# Side-chain substitutions in a minibinder against Ribonuclease H

The target is Ribonuclease H: MYQKIKIFTDGSCLGNPGPGGYGVILYYKKYIKEFSAGYKLTTNNRMELMAAIVALEAIKKPCKIIINTDSLYVIQGLTQWIHNWKQNDWKSIKNKSIKNIDLWQRLDIAITPHILRYKWLKGHSGHPENDRCNKLAQIAANNPKYDDILCIKNHII

The starting binder is: QNVLEKKVVTLEELEDFIKGLKNDPEVVILILEEIAEDRYRLTVIFDFYEGDGEVIEELIYLIEKKGDLFVVTLVSKKYYYDDDDDE

Computed backbone of the complex, before any changes:
């Protein structure tokens, strides 16, 4: 019998690209865990992806998981784009590379053990958990500790 | 009393410790965060039964790199108990 987990995620970026961060709230029965991380140079879409990735990677057993996000980018990738990318060996038709492919591939692995449902939250629509994730992401973005190496390489070169 | 032991370990011993947690059937959630240079927080959530009652145990370790060694300190241990008739 699968255990149930509810996840809220959000990404934030102070400039796009710029310093950024993600925030996660994870509900497991009566347990609630918040966590976040900041990156010195990244993008908003990368932080939205990272939030989902790290939330799923924290879960060490197959679960029934509801992912709540205000990121249409994440939702559309998970529900539509990944299927086509995998059929095309992770290549786009017009361009041989997919933006953020490193994170999309990591996310695809992270979702595999779980039964997932996705809930899109309209941004700034009074969702307290989403507001909290946004605050966590913003605090992390203002004190970034990590390097988003692929983003840095692409931006500096 | 509520503090687990402080240990000084090698990298290999630390990796074995974390690998053991990843393979532990009672571990549901495992989070490793870098909180400062050479300082990490490891959060482990166990879910197990004690008699007929379900127990959720949260352990938080502080891990500090000191040269080639790591100081692993249990800094928090909390329990969350479930109600018997709500399954």
């Amino acid at each position: 019998m699968y255990q149930k987990i509810k996840i809220f995620t959000d990404g934030s970026c102070l400039g796009n690209p710029g310093p950024g961060g993600y925030g996660v709230i994870l509900y497991y029965k009566k347990y609630i865990k918040e966590f976040s991380a900041g990156y010195k140079l990244t993008t908003n879409n990368r932080m939205e992806l990272m939030a989902a990735i790290v939330a799923l990677e924290a879960i060490k057993k197959p679960c029934k998981i509801i992912i709540n996000t205000d990121s249409l980018y994440v939702i559309q990738g998970l529900t539509q784009w990944i299927h086509n990318w995998k059929q095309n060996d992770w290549k786009s038709i017009k361009n041989k590379s997919i933006k953020n492919i490193d994170l999309w591939q990591r996310l695809d692995i992270a979702i595999t053990p779980h039964i997932l449902r996705y809930k899109w939250l309209k941004g700034h629509s009074g969702h307290p958990e989403n507001d909290r994730c946004n605050k966590l992401a913003q605090i992390a973005a203002n004190n970034p500790k990590y390097d988003d190496i692929l983003c840095i390489k692409n931006h500096i070169i | 009393q509520n503090v687990l032991e402080k240990k000084v370990v090698t990298l290999e011993e630390l990796e074995d410790f974390i690998k053991g947690l990843k393979n532990d059937p009672e571990v549901v959630i495992l989070i490793l965060e870098e909180i400062a240079e050479d300082r990490y927080r490891l959060t482990v959530i166990f879910d197990f039964y004690e008699g007929d009652g379900e127990v959720i145990e949260e352990l938080i370790y502080l891990i500090e790199k000191k040269g080639d060694l790591f100081v692993v300190t249990l800094v928090s241990k909390k329990y969350y108990y479930d109600d018997d008739d709500d399954e």

All structures and outcomes here are computed predictions, and none has been tested by experiment.

## L30D, I45E and D83W

In the starting binder, L30 lies against target K60 and shares a backbone hydrogen bond with target A58. I45 touches target Y31, and D83 forms a salt bridge with target K30. The predicted verdict on replacing all three is a greatly impaired binder.

The design has no reliable pose, so the start remains the running best. Putting charges on two hydrophobic strand positions may be costly, but no single substitution can be blamed.

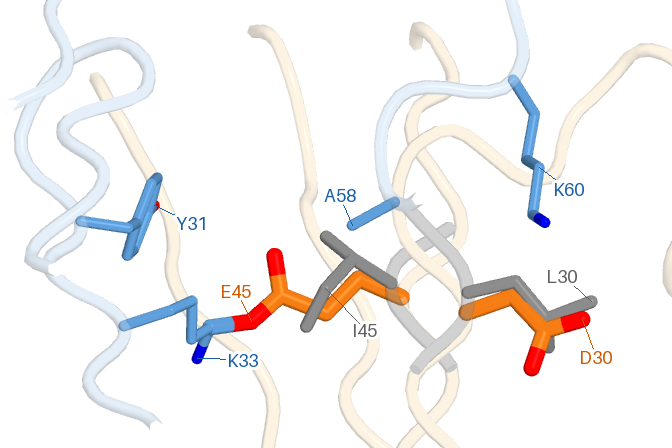
L30D and I45E near target Y31, K33, A58 and K60, with old side chains gray, new ones orange and target residues blue. In every panel, a dashed line is a polar contact in that particular model; the text follows the consensus of the predictions, so the two can differ.

## L30A, E33R and E54D

Binder L30 touches target K60, E33 grazes target K33, F35, S36 and Y146, and E54 pairs with target K29. With these substitutions, the binder is expected to bind about as tightly.

A30 keeps leucine's contacts, R33 hydrogen-bonds to the backbone of target S36, and D54 retains the salt bridge, although D83 loses its own. Position 30 apparently tolerates a smaller side chain. The running best is unchanged.

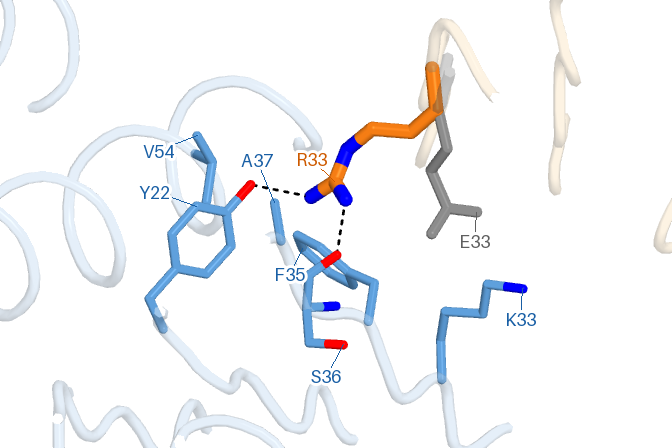
E33R with target K33, F35 and S36 among its neighbours.

## I35Q and D47Y

Binder I35 hydrogen-bonds through its backbone to target K145, while D47 hydrogen-bonds to target Y28 and pairs with target K29. Replacing both leaves predicted binding about level, so neither change is kept.

Q35 preserves the backbone bond. Y47 rests against target Q3 and K29, and binder I45 reaches target Y28, perhaps offsetting the lost polar contacts.

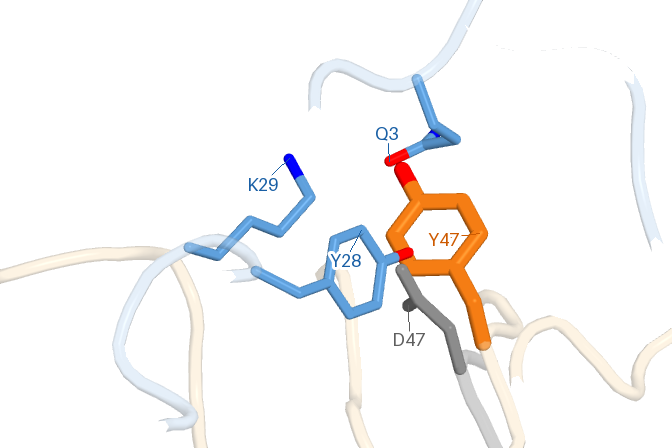
D47Y beside target Q3, Y28 and K29.

## P25I and D82E

The backbone of binder loop residue P25 hydrogen-bonds to target K61, and D82 only brushes target K30. The computed verdict is an equivalent binder, which is set aside.

I25 loses that bond. E82 lies along target K29 and K30 and bonds to the latter's backbone, while binder D83 loses its salt bridge. Gains and losses may cancel.

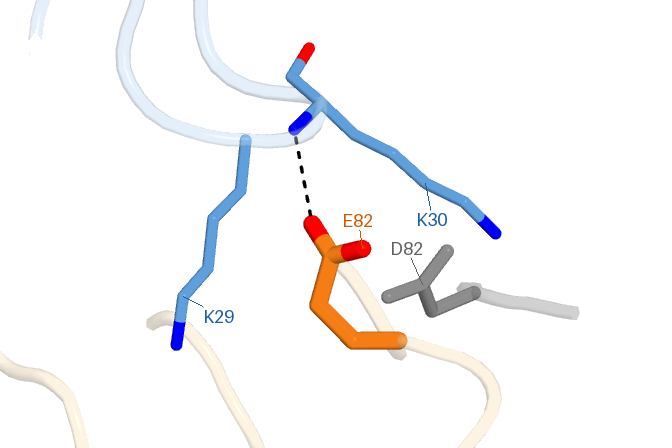
D82E beside target K29 and K30.

## V27D and L30G

Binder V27 sits loosely by target K60 and K61, and L30 pairs its backbone with target A58. With V27D and L30G, the binder is expected to bind less tightly, and both are dropped.

The pose shifts: G30 takes over the backbone bond to target K60 from binder V28, and D27 grazes target Q3. Flexible glycine may loosen the strand, though the aspartate could also contribute.

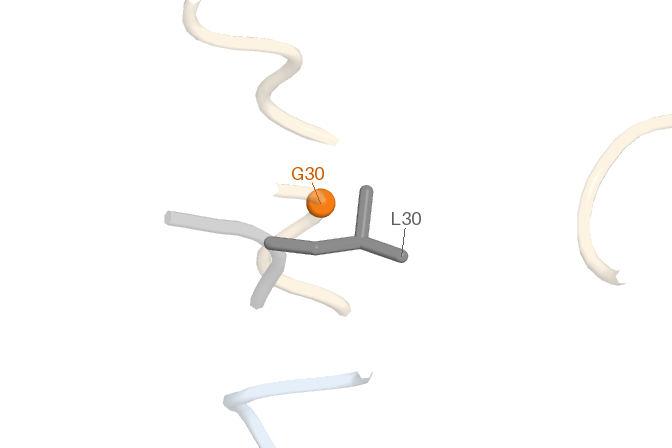
L30G, with the old binder laid onto the new pose.

## D82E

This design lengthens binder D82, at the fringe of target K30, by one carbon. The substitution hardly moves predicted binding and is not kept.

E82 now touches target K29 but forms no salt bridge, so the extra reach seems to add little.

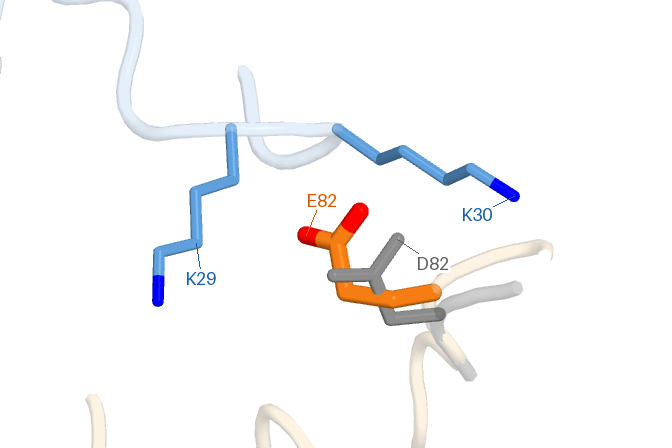
D82E with target K29 and K30.

## V27W, I45S and E54D

Binder V27 skims target K60 and K61, I45 rests on target Y31, and E54 pairs with target K29. The predicted verdict is a severely impaired binder, which is discarded.

No dependable pose emerges. E54D was tolerated earlier, so suspicion falls on the bulky tryptophan or on serine's loss of hydrophobic surface.

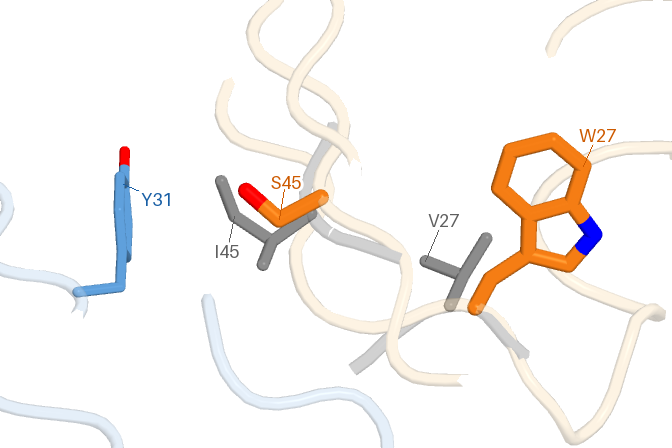
V27W and I45S laid onto the earlier design's pose, with target Y31.

## D47Q

Binder D47 offers a hydrogen bond to target Y28 and a negative charge to target K29. With neutral glutamine there, binding is expected to be about as tight, and the running best stands.

Q47 touches target Q3 instead, while binder I45 reaches target Y28. As with tyrosine, the aspartate's polar contacts appear replaceable.

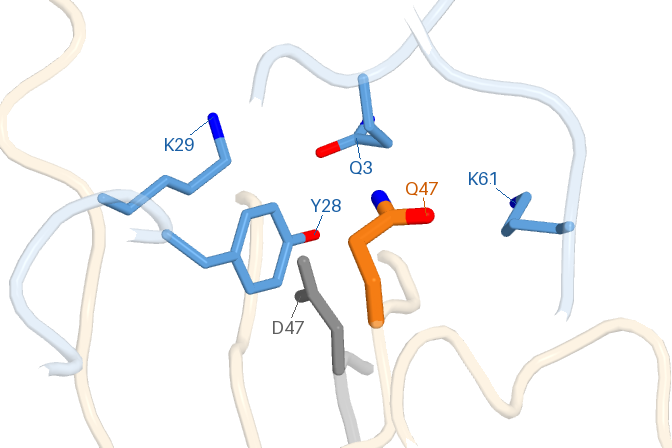
D47Q among target Q3, Y28, K29 and K61.

## I29L

Binder I29 nestles among target L26, Y28, Y31 and A58. Swapping it for its isomer makes little difference to modelled binding, so isoleucine stays.

L29 keeps target L26 and Y31 and trades the other two for target I59. This patch seems to accept either aliphatic shape.

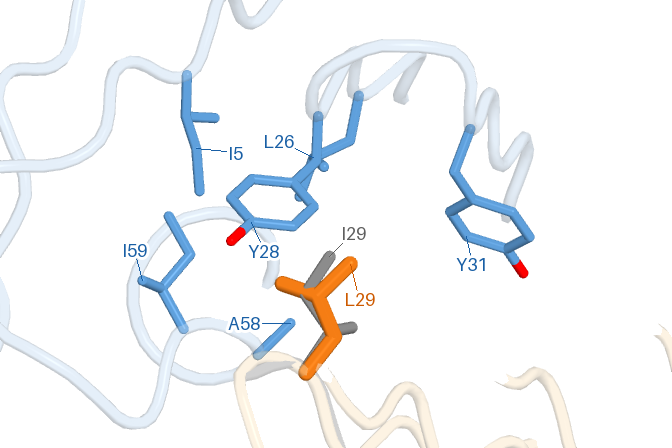
I29L among target I5, L26, Y28, Y31, A58 and I59.

## I31V and I56L

Binder I31 touches target K33, F35 and A58, and I56 touches target Y28 and K29. The predicted verdict is an improved binder, which becomes the running best.

V31 and binder I29 both release target A58, L56 keeps the same partners, and V27 settles against target K60. The smaller valine may let the strand seat better, but the two substitutions are not tested separately.

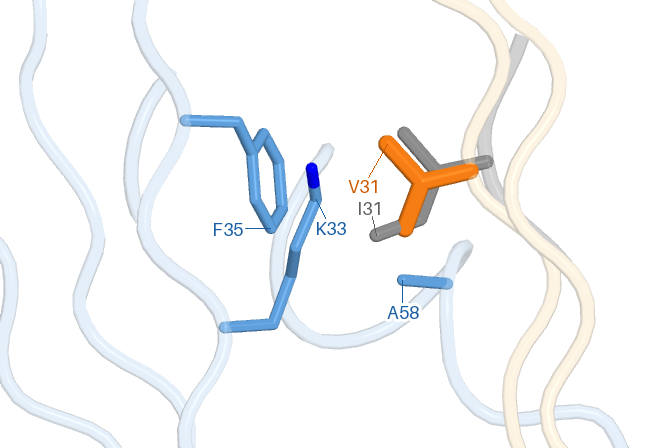
I31V beside target K33, F35 and A58.

## Y80M

Binder Y80, on the last strand, leans on target Y31. With Y80M, the binder is expected to bind about as tightly as the running best, which keeps its tyrosine.

M80 still touches target Y31, suggesting that a ring is unnecessary. New contacts elsewhere with target I152 and I156 bring no evident gain.

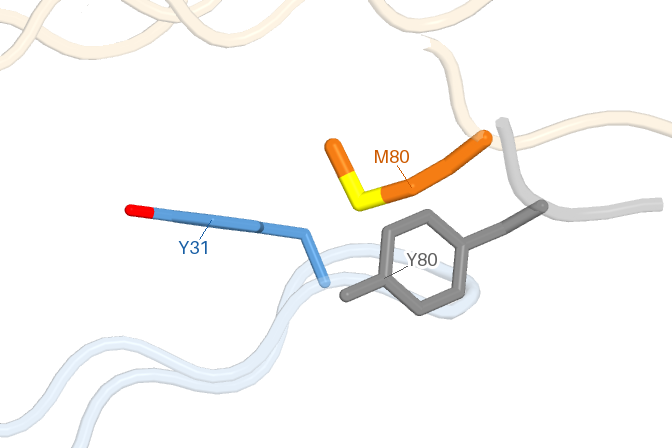
Y80M beside target Y31.

## I29Y and D82E

Binder I29 now contacts target L26, Y28 and Y31, while D82 scarcely reaches target K30. This pair of substitutions sharply impairs predicted binding and is rejected.

The binder can no longer be placed with confidence. Since D82E alone was neutral earlier, tyrosine is the likelier cause, probably being too large for a site that accepts isoleucine and leucine.

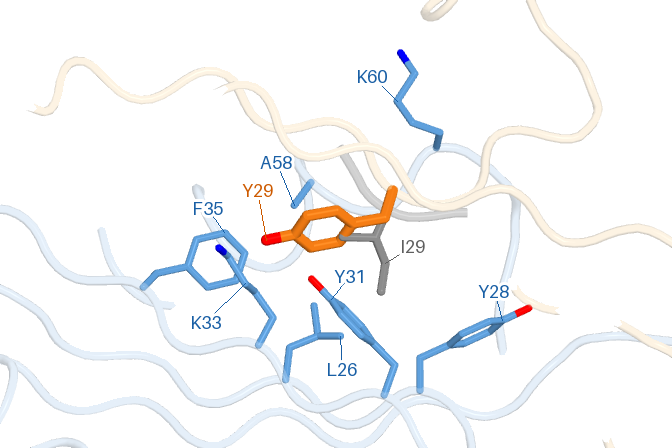
I29Y with target L26, Y28, Y31 and their neighbours.

## E34L

Binder E34 lies against target Y146 and hydrogen-bonds to it through the backbone. The computed verdict on E34L is an improved binder, and it joins the running best.

L34 loses that bond but touches both target K145 and Y146. Leucine plausibly suits the lysine's hydrocarbon stem and the tyrosine ring. Binder I18 and K22 also gain contacts at the target's C-terminus, which may help.

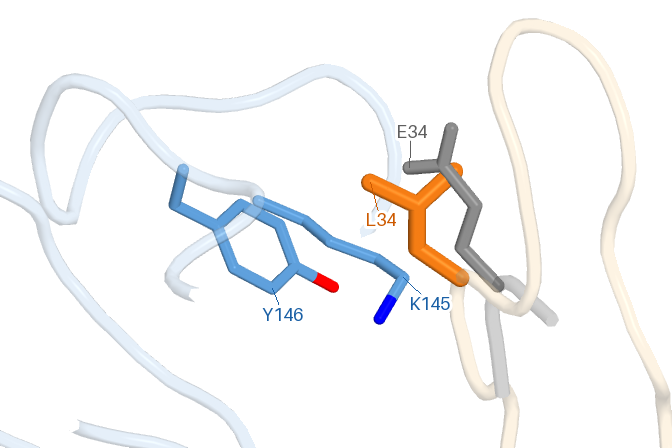
E34L beside target K145 and Y146.

## K22S, F70I and D82I

Binder helix residue K22 hydrogen-bonds to the backbone of target I156 and I157. F70 grazes target I152, and D82 grazes target K29 and K30. With all three replaced, the binder is expected to bind more tightly, and all are carried forward.

S22 and I70 make little or no target contact. I82 lies against target K29 and K30, and binder Y80 and D86 also engage that K30, D86 through a salt bridge. Better packing around these lysines is a plausible reason, though no substitution is isolated.

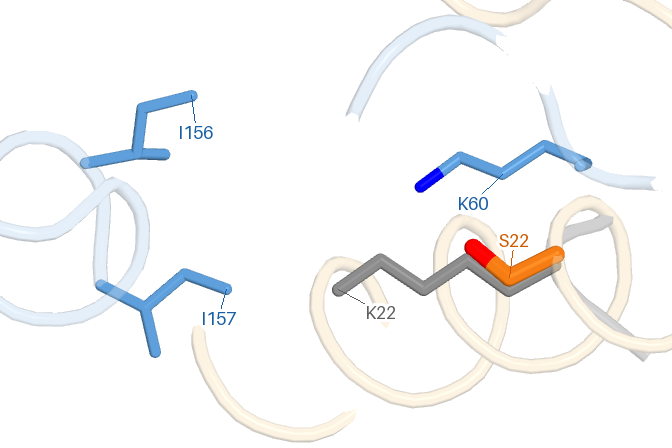
K22S with target K60, I156 and I157.

## E87Q

The binder's last residue, E87, has no lasting target contact. Removing its side-chain charge leaves predicted binding much the same, and the change is not adopted.

Q87 merely brushes target K29, probably too loosely to matter.

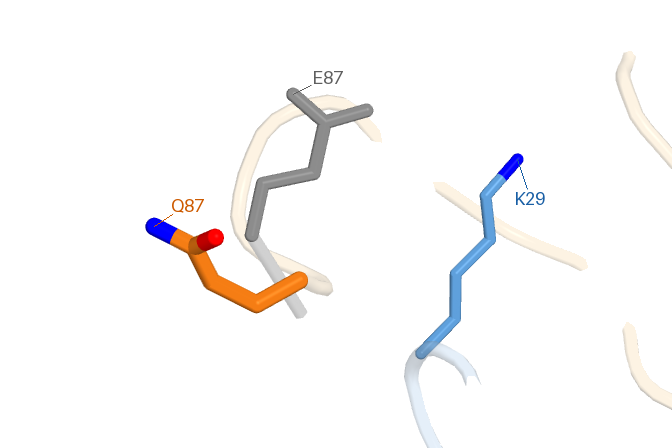
E87Q near target K29.

## A36E

Binder A36 sits just within reach of target K145. The predicted verdict on A36E is an equivalent binder, so alanine stays.

E36 remains as loosely placed and forms no salt bridge. A nearby opposite charge is apparently not enough.

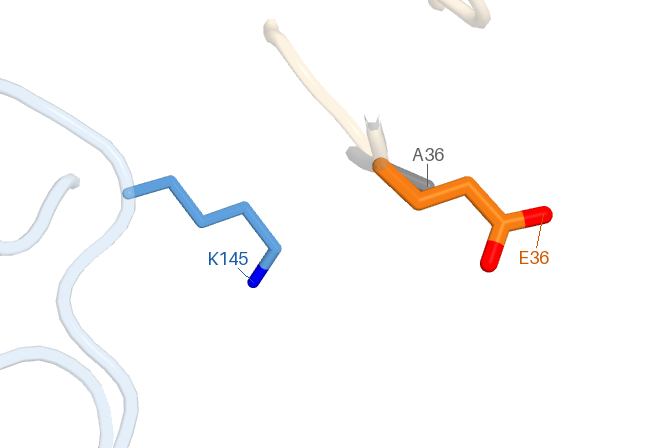
A36E near target K145.

## E15M and V27Y

Binder E15, in the helix, has no persistent target contact, while V27 rests on target K60. With E15M and V27Y, the binder is expected to bind far less tightly, and neither is kept.

M15 stays clear of the target and Y27 still touches target K60, but binder I29 loses target L26 and Y31. The large ring may lever the adjoining strand off its patch, although an effect of E15M cannot be excluded.

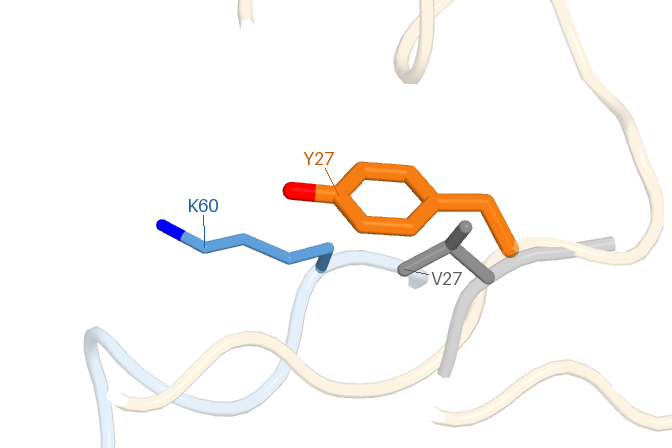
V27Y beside target K60.

## Y80M alongside I82

Binder Y80 now touches target K30 as well as Y31. In this setting, methionine again leaves modelled binding about level and is not adopted.

M80 keeps only target K30, and binder I82 loses target K29, suggesting that the lost contacts are dispensable.

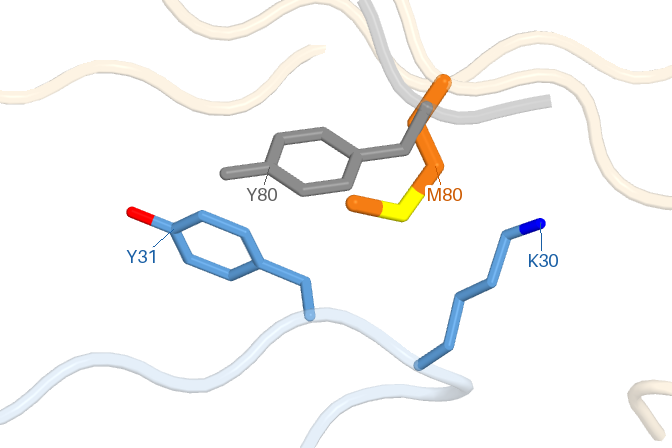
Y80M with target K30 and Y31.

## What this target wants

The overall best design carries K22S, I31V, E34L, I56L, F70I and D82I, and is predicted to bind far better than the start.

Its sequence is: QNVLEKKVVTLEELEDFIKGLSNDPEVVILVLELIAEDRYRLTVIFDFYEGDGEVLEELIYLIEKKGDLIVVTLVSKKYYYIDDDDE

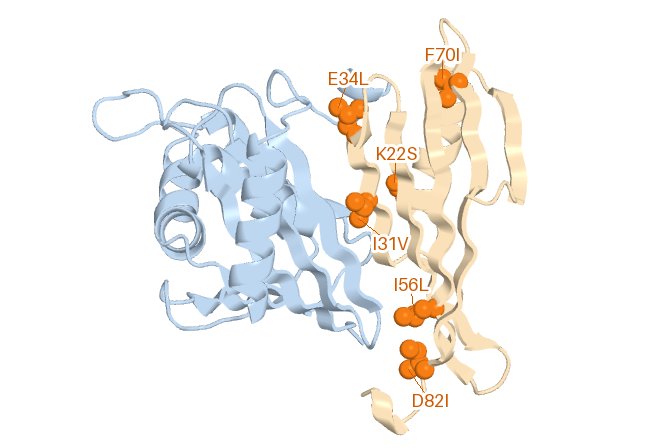
The final complex, with the target pale blue, the binder pale orange and side chains that differ from the start as orange spheres.

The predictions favor a binder strand whose V28 and L30 pair by backbone with target K60 and A58. Position 29 suits isoleucine or leucine against target L26 and Y31, and position 34 suits leucine against target K145 and Y146. Binder V31, facing target K33 and F35, is favored together with L56. Binder I82, along target K29 and K30, is favored together with S22 and I70. Positions 47 and 80 tolerate the replacements tried.

The predictions argue against tyrosine at binder position 29, aromatics or aspartate at 27, glycine or aspartate at 30, and serine or glutamate at 45. Each of these warnings comes from combined substitutions, but together they point to modestly sized hydrophobic side chains around an intact backbone pairing.